Side-chain edits in a minibinder against a death-on-curing family toxin

The site considered here, on a type II toxin-antitoxin death-on-curing family toxin from Plesiomonas shigelloides, is largely helical and polar. Glutamines, asparagines and charged residues surround scattered aliphatic side chains, so a binder must cover nonpolar surface without stranding polar groups that would otherwise bond to water.

Target sequence: MIYLEKDEIVKVNNQVTGHAVIINAGALDNAVEGPQRTFSGHEIYPTLPGKVYALALPIAQNHPFADGNKRTATISVNQFLQLNGHFVSQDDQAILIDNINNLADENPIEEDDFIEAVGDIIQPNGV

Starting 93-residue minibinder: MRRVTIYERIDKEDGKVIYLNIAPFRIGDKFFVMILAFSGDELKNAILSFDVGEDLSEIERKLRKVLKEVGKLSDEEARKIVRKVIEALEDLL

Predicted starting complex, target first:
Amino acid sequence: MIYLEKDEIVKVNNQVTGHAVIINAGALDNAVEGPQRTFSGHEIYPTLPGKVYALALPIAQNHPFADGNKRTATISVNQFLQLNGHFVSQDDQAILIDNINNLADENPIEEDDFIEAVGDIIQPNGV
Amino acid sequence: MRRVTIYERIDKEDGKVIYLNIAPFRIGDKFFVMILAFSGDELKNAILSFDVGEDLSEIERKLRKVLKEVGKLSDEEARKIVRKVIEALEDLL
């Protein structure tokens, strides 16, 4: 499993806003660390859709940046999937975007529902 | 595995800006090149794999074709980016 580095997420935000401004460093740290976090030697998020949830949630909901958090989450998820030999088809990008946006709703999509929806649209590459 | 993500910005004549995030890397006897192209809310992706023993001129040609399609790049724009990708793959040999 290949995980995004902090500077990769910051660069994506800089691309979409023109000037990245970090307003919540803890949320950014959680996005970097969450997908690989363990408890008692076991991954909290052992599946790829679960790791996508752990990456996207802090960015979309807790706003590490002053602007562009939803776009940053979407692009960072696509980059993370590709680094791990997976992708979301062009036709399914709208589904991914909607689920990431729903993480930031007043009544956010539940973890299990997000993981199921993303799991249904992730495809392995080279098949 | 080692990776270096290439970040490119292409300013089009109509004022549109296209961003490319390109991740070349190696796993065993295969190269992988992963391409994200985005502008505003539109996002496109492509993933290519090559045998490490494949001729670099053929890898260059295939990369240029995909970059032109995915990023809607001119031939000149694509050639500049492909040169950087090929250099990164050569560093992985």
């Amino acid at each position: 499993m290949i995980y995004l580095e902090k500077d990769e997420i910051v660069k994506v935000n800089n691309q979409v806003t023109g000037h990245a401004v970090i307003i919540n460093a803890g949320a950014l740290d959680n996005a970097v660390e969450g997908p690989q976090r363990t408890f008692s030697g076991h991954e909290i998020y052992p599946t790829l859709p679960g790791k996508v949830y752990a990456l996207a949630l802090p960015i979309a909901q807790n706003h590490p940046f002053a602007d562009g958090n939803k776009r940053t989450a979407t692009i960072s998820v696509n980059q993370f999937l590709q680094l791990n030999g997976h992708f979301v088809s062009q036709d399914d990008q709208a589904i991914l975007i909607d689920n990431i946006n729903n993480l930031a709703d007043e009544n956010p999509i539940e973890e299990d529902d997000f993981i199921e929806a993303v799991g249904d649209i992730i495809q392995p590459n080279g098949v | 595995m080692r990776r270096v993500t290439i970040y490119e910005r292409i300013d089009k004549e109509d004022g549109k800006v296209i961003y490319l995030n390109i991740a070349p890397f190696r796993i065993g006897d295969k190269f992988f090149v992963m391409i994200l192209a985005f502008s505003g809310d539109e996002l496109k992706n492509a993933i290519l794999s090559f045998d490490v023993g494949e001729d670099l001129s053929e890898i260059e040609r295939k990369l240029r074709k995909v970059l032109k399609e995915v990023g809607k790049l001119s031939d000149e724009e694509a050639r500049k980016i492909v040169r950087k990708v090929i250099e990164a793959l050569e560093d992985l040999l």

The starting binder meets the site mainly through four β-strands and its N-terminal loop. All structures and outcomes below are computed, with no assay behind them.

Mutant 1. Binder edits Tyr7Phe and Phe38Tyr come together. Tyr7, on strand 1, touches target Lys11 and hydrogen-bonds to Gln79, while Phe38, on strand 3, lies against target Gln15, Val16 and Ile75. With this pair, predicted binding gets much worse. No reliable pose emerges, so contacts cannot show which edit is responsible, and the starting design remains the running best.

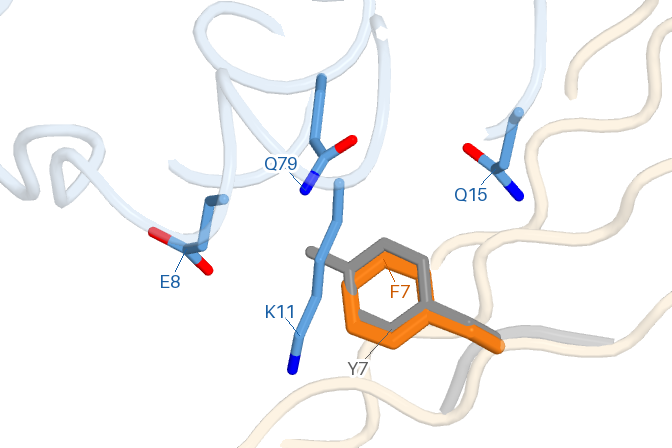
Tyr7Phe, with the mutant laid onto the earlier pose, showing the old side chain in gray, the new in orange, and target Glu8, Lys11, Gln15 and Gln79 in blue. Here and below, any dashes link polar atoms that lie close in one sampled model; some don't hold up in repeat predictions, and the text doesn't count them.

Mutant 2. Tyr7Phe, which removes the hydroxyl bonded to target Gln79, is paired with Glu90Lys, at a binder helix 2 position without persistent target contact. Adding them should make binding no different. Phe7 touches target Lys11 and Gln15, and Lys90 finds no partner, suggesting that the hydroxyl is dispensable in this setting. Neither edit is kept.

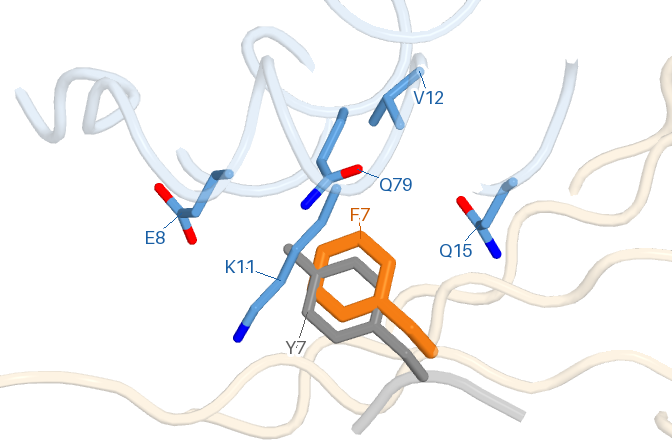
Tyr7Phe beside target Glu8, Lys11, Val12, Gln15 and Gln79.

Mutant 3. Phe25Leu changes a strand 2 residue with no lasting target contact, and Met34Leu a strand 3 residue resting on target Gln82. The computed verdict is a gain. Leu34 touches target Leu83 as well as Gln82, and Leu25 grazes Leu83, although binder Tyr7 loses its bond to target Gln79. Better nonpolar cover of Leu83 is a plausible cause, but neither edit is isolated. Both are carried forward.

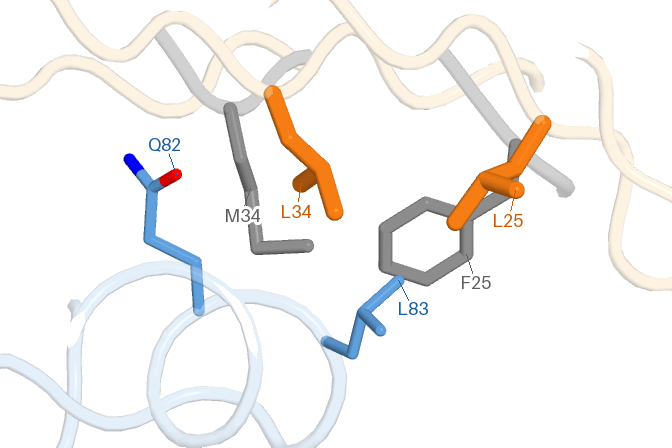
Met34Leu and Phe25Leu beside target Gln82 and Leu83.

Mutant 4. Ile27Glu puts a charge on strand 2, where the isoleucine has no steady partner on the target. Relative to the running best, the predicted interaction is weaker. Glu27 has none either, but binder Leu34 leaves target Leu83 and binder Ile35 loses its backbone bond to target Gln82. Despite contacts gained elsewhere, the charge may unsettle the binder's sheet. The edit is dropped.

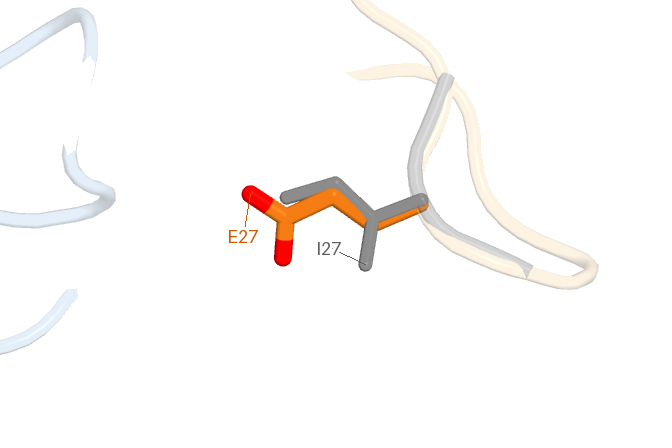
Ile27Glu, with the old binder laid onto the new pose and no target residue close enough to draw.

Mutant 5. Tyr7Phe is now made alone, where the tyrosine touches target Lys11 and Gln15. Predicted binding gets worse. Phe7 reaches target Glu8, Val12 and Gln79 too, while binder Leu36 and Ile47 lose target Gln82. The contacts do not clearly explain the loss, since the tyrosine's hydrogen bond is already absent from the running best. Tyr7 stays.

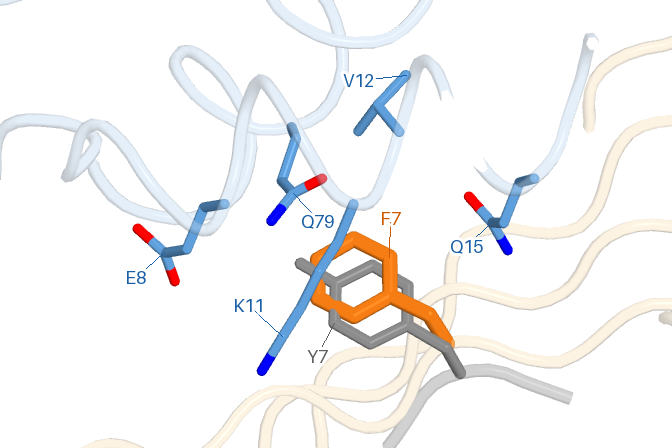
Tyr7Phe among target Glu8, Lys11, Val12, Gln15 and Gln79.

Mutant 6. Leu34Glu replaces the leucine lying against target Gln82 and Leu83. The edit should leave binding about the same. Glu34 keeps Gln82, gives up Leu83 and hydrogen-bonds to target Asn125. That bond and other new contacts may offset the lost packing. Leu34 is retained.

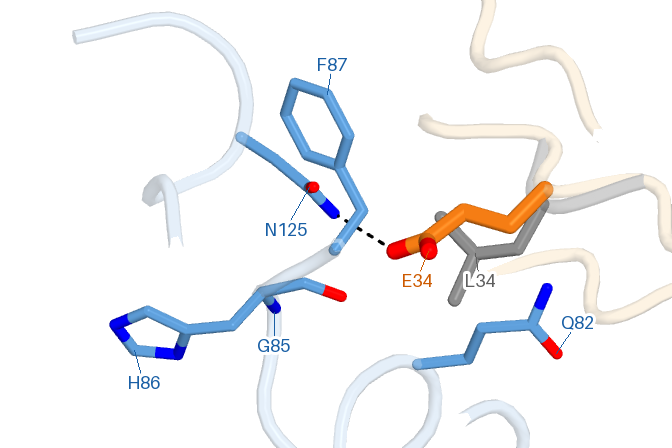
Leu34Glu near target Gln82, Phe87 and Asn125, with the old binder laid onto the new pose.

Mutant 7. Tyr7Trp enlarges the ring that meets target Lys11 and Gln15. The computed verdict is a loss. The binder adopts a different pose, in which Trp7 only brushes target Gly126. The indole probably fits poorly in the original arrangement, and it is not kept.

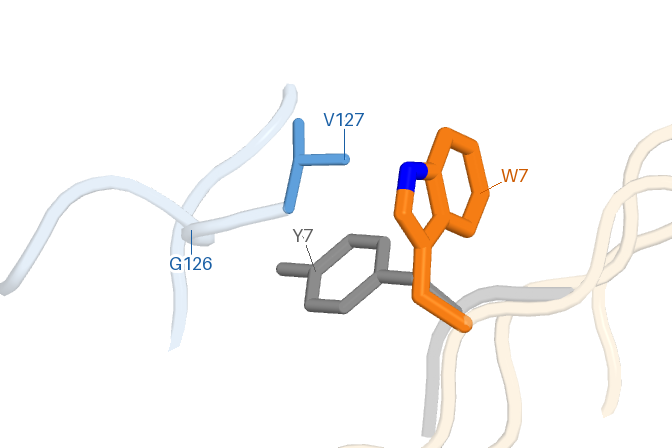
Tyr7Trp near target Gly126 and Val127, with the old binder laid onto the new pose.

Mutant 8. Leu43Ile alters a strand 4 residue that touches target Asn78 and Gln93 and bonds through its backbone to Gln90. Relative to the running best, the modelled interaction is stronger. Ile43 lies against target Ile75 and Gln93 without that backbone bond, while binder Lys44 meets target Gln90 and binder Asn45 hydrogen-bonds to target Gln82. The β-branched side chain may seat the strand better by exchanging a polar neighbour for a nonpolar one. The edit is carried forward.

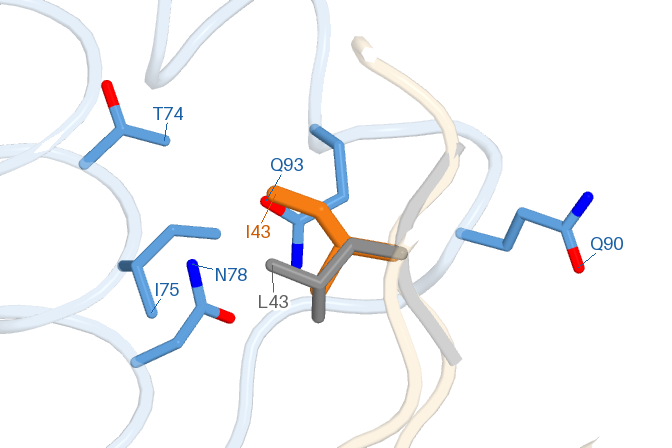
Leu43Ile among target Thr74, Ile75, Asn78, Gln90 and Gln93.

Mutant 9. Arg3Tyr accompanies Leu36Phe. Arg3, in the binder's N-terminal loop, forms a salt bridge with target Glu8, bonds to the backbone of target Tyr3 and touches Leu83; Leu36, on strand 3, meets target Asn78. With these edits, predicted binding gets worse. In a different pose, the new tyrosine contacts target Phe87 and Gln90, and Phe36 contacts target Gln79, Gln82 and Leu83. The lost charge pair, the added bulk or both could be responsible. Neither edit is kept.

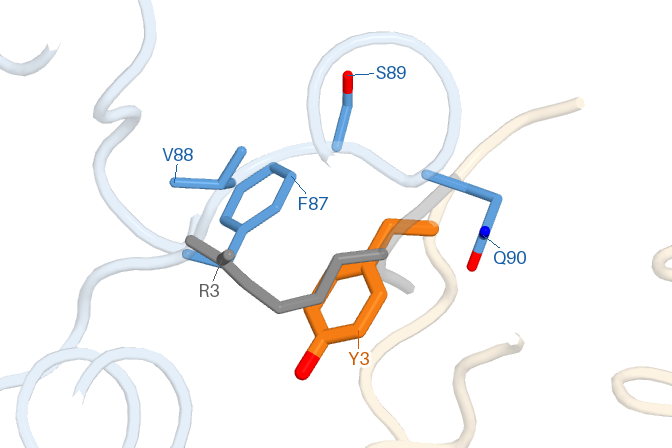
Arg3Tyr near target Phe87, Val88, Ser89 and Gln90, with the old binder laid onto the new pose.

Mutant 10. Phe38Thr removes the ring spanning target Gln15 and Ile75. This should make binding far weaker. Thr38 reaches only Ile75, the pose shifts, and hydrogen bonds disappear between binder Tyr19 and the target Gln15 backbone and between binder Asn21 and target Gln79. The ring probably helps hold these polar partners in register. Phe38 stays.

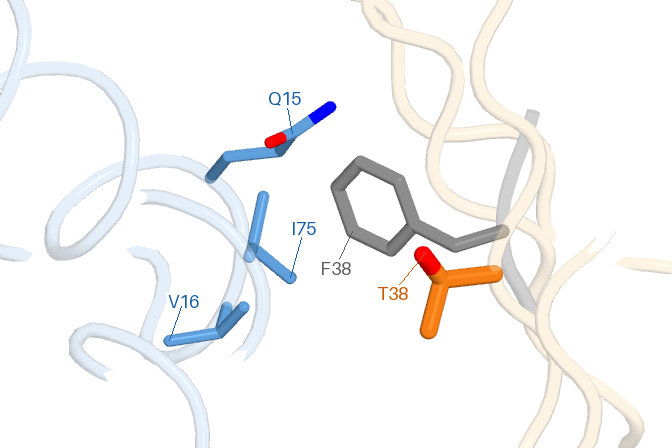
Phe38Thr beside target Gln15, Val16 and Ile75.

Mutant 11. Arg9Glu reverses a strand 1 charge that has no persistent contact with the target. The computed verdict is neutral. Glu9 is equally unengaged, which likely explains the indifference. The running best is unchanged.

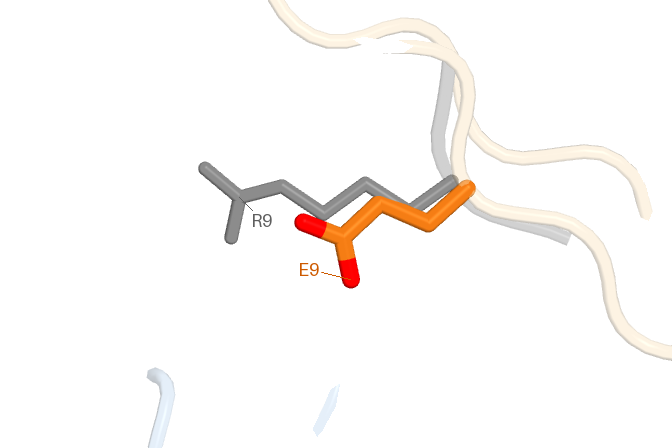
Arg9Glu, with no target residue close enough to draw.

Mutant 12. Asp41Trp replaces a small acidic loop residue that touches target Ile97. Relative to the running best, the predicted interaction is stronger. Trp41 keeps Ile97 and extends over target Lys70, Arg71 and Thr74. The broad indole plausibly covers the aliphatic parts of these side chains, and aromatic faces also suit nearby positive charges. The edit is carried forward.

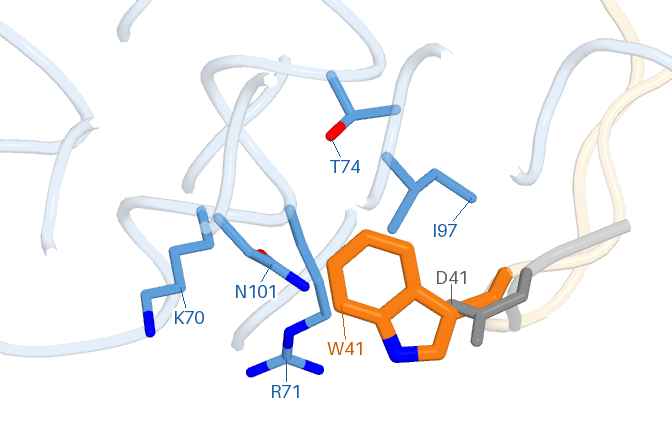
Asp41Trp among target Lys70, Arg71, Thr74, Ile97 and Asn101.

Mutant 13. Lys44Arg conserves the charge of a strand 4 residue resting on target Gln90. Predicted binding gets worse. Arg44 still touches Gln90, but the hydrogen bond to target Gln82 from binder Asn45 gives way to one from the backbone of binder Ala46. The bulkier guanidinium may nudge the strand into a less favorable position. Lys44 stays.

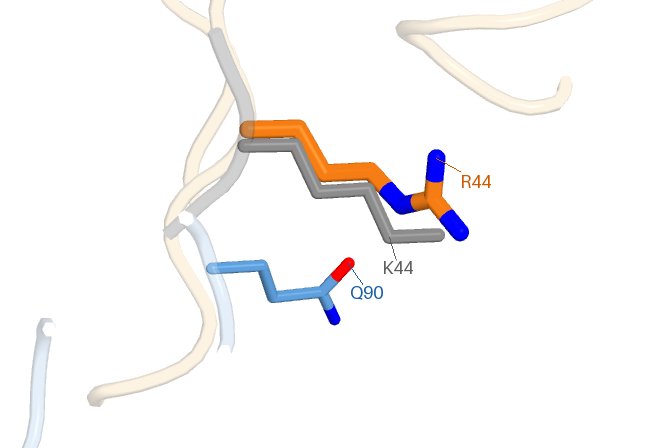
Lys44Arg beside target Gln90.

Mutant 14. Lys16Glu reverses a charge on strand 2, where the lysine has no regular target partner. Adding it should make binding no different. Glu16 also stays out of the interface, so charge here probably matters little. The edit is not adopted.

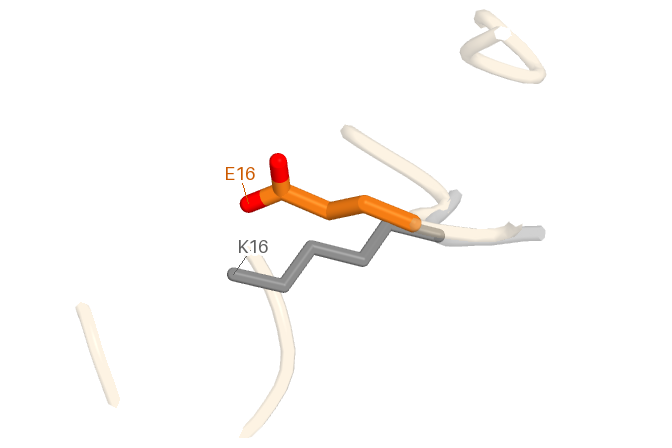
Lys16Glu, with no target residue near enough to show.

Mutant 15. Arg2Tyr changes a loop residue without lasting target contact, and Leu36Val shortens the side chain against target Asn78. The computed verdict is a loss. Tyr2 remains unengaged, while Val36 touches target Asn78, Gln79 and Gln82, and binder Arg3 leaves target Ile2. These contacts offer no clear explanation, and the edits cannot be separated. Both are dropped.

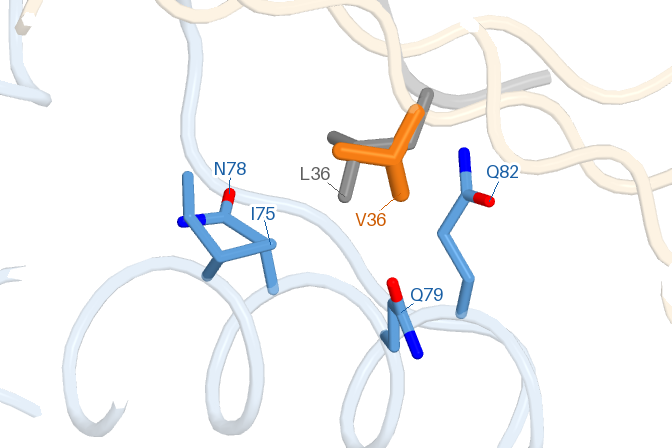
Leu36Val among target Ile75, Asn78, Gln79 and Gln82.

Mutant 16. Asn45Trp replaces a strand 4 amide that hydrogen-bonds to target Gln82 and the Val88 backbone and touches Phe87. Relative to the running best, the modelled interaction is far weaker. Trp45 retains only the Phe87 contact. The likely reason is that a large indole cannot reproduce the bonds of a compact group that both donates and accepts. Asn45 stays.

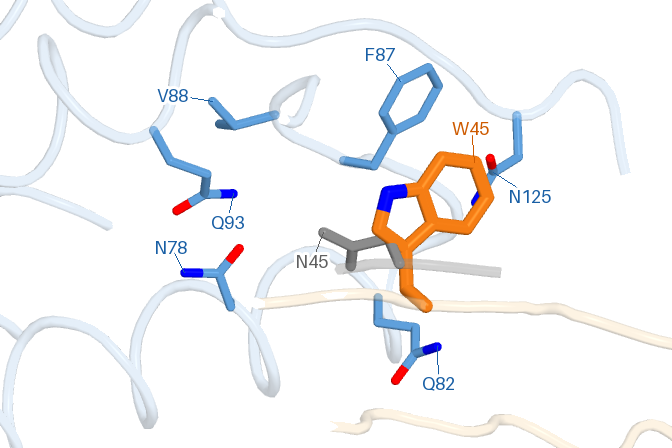
Asn45Trp near target Asn78, Gln82, Phe87 and Val88.

Mutant 17. Ile43Leu and Ala46Phe both fall on strand 4, where Ile43 meets target Ile75 and Gln93 and Ala46 grazes target Gln82. With this pair, predicted binding gets worse. Leu43 touches target Ile75 and Asn78, Phe46 still only skims Gln82, and binder Trp41 loses target Lys70. This agrees with the earlier preference for isoleucine, though Phe46 may contribute. Neither edit is kept.

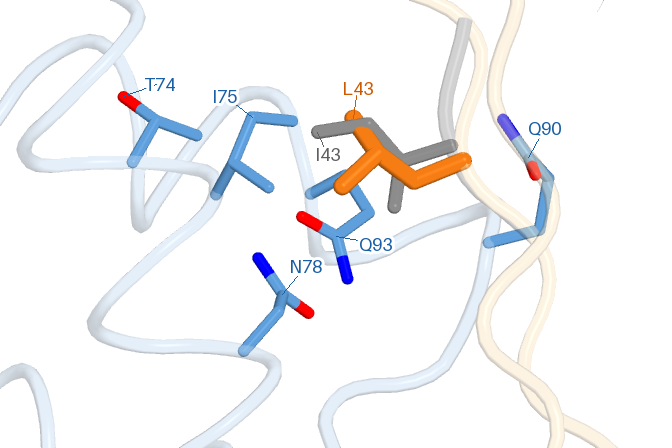
Ile43Leu among target Thr74, Ile75, Asn78, Gln90 and Gln93.

Mutant 18. Asn21Ile removes a strand 2 amide bonded to target Gln15 and Gln79, while Arg64Lys changes a helix 1 residue with no steady target contact. Together they should make binding weaker. Ile21 merely touches Gln15, Lys64 stays unengaged, and binder Asn45 loses its bond to target Gln82. The missing hydrogen bonds are the likelier cause, although Asn21Ile is not tested alone. Both edits are dropped.

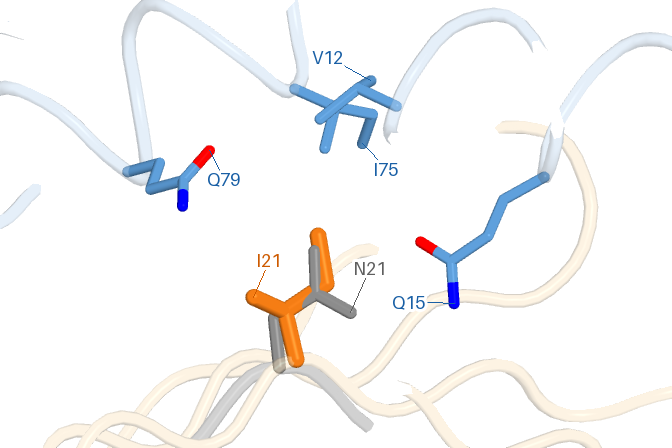
Asn21Ile among target Val12, Gln15, Ile75 and Gln79.

The best design overall is mutant 12, which carries Phe25Leu, Met34Leu, Asp41Trp and Leu43Ile. It is predicted to bind far better than the starting design, through a confidently modelled interface.

Final sequence: MRRVTIYERIDKEDGKVIYLNIAPLRIGDKFFVLILAFSGWEIKNAILSFDVGEDLSEIERKLRKVLKEVGKLSDEEARKIVRKVIEALEDLL

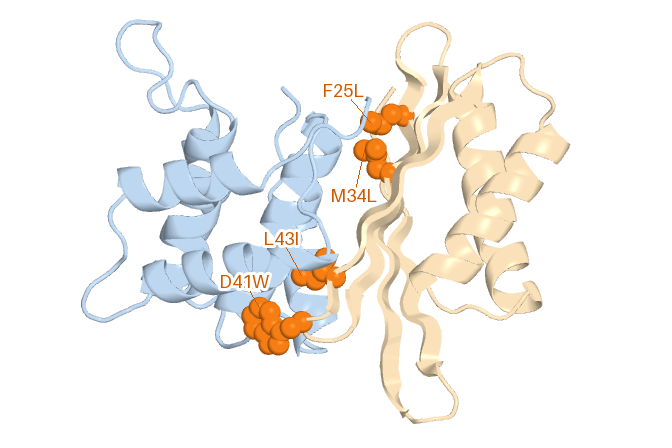
The final complex, with the target pale blue, the binder pale orange and the side chains that differ from the start as orange spheres.

The predictions favor a sheet that combines fitted nonpolar side chains with compact polar ones. For packing, they favor binder Phe38 across target Gln15 and Ile75, β-branched Ile43 against target Ile75 and Gln93, and a large aromatic, Trp41, over target Lys70, Arg71, Thr74 and Ile97. Leucines at binder positions 25 and 34 help as a pair near target Leu83, although glutamate serves about equally at 34. The polar contacts appear to call for small amides: binder Asn21 for target Gln15 and Gln79, and binder Asn45 for target Gln82 and the Val88 backbone. Binder Arg3 adds a salt bridge to target Glu8, and binder Tyr19 a bond to the target Gln15 backbone, though neither is tested alone.

The predictions argue most strongly against threonine at binder position 38, tryptophan at 45, and Tyr7Phe combined with Phe38Tyr. They also disfavor glutamate at 27, arginine at 44, and either tryptophan or phenylalanine as a lone replacement for Tyr7. Charge reversals at binder positions 9 and 16, outside the interface, bring no predicted benefit.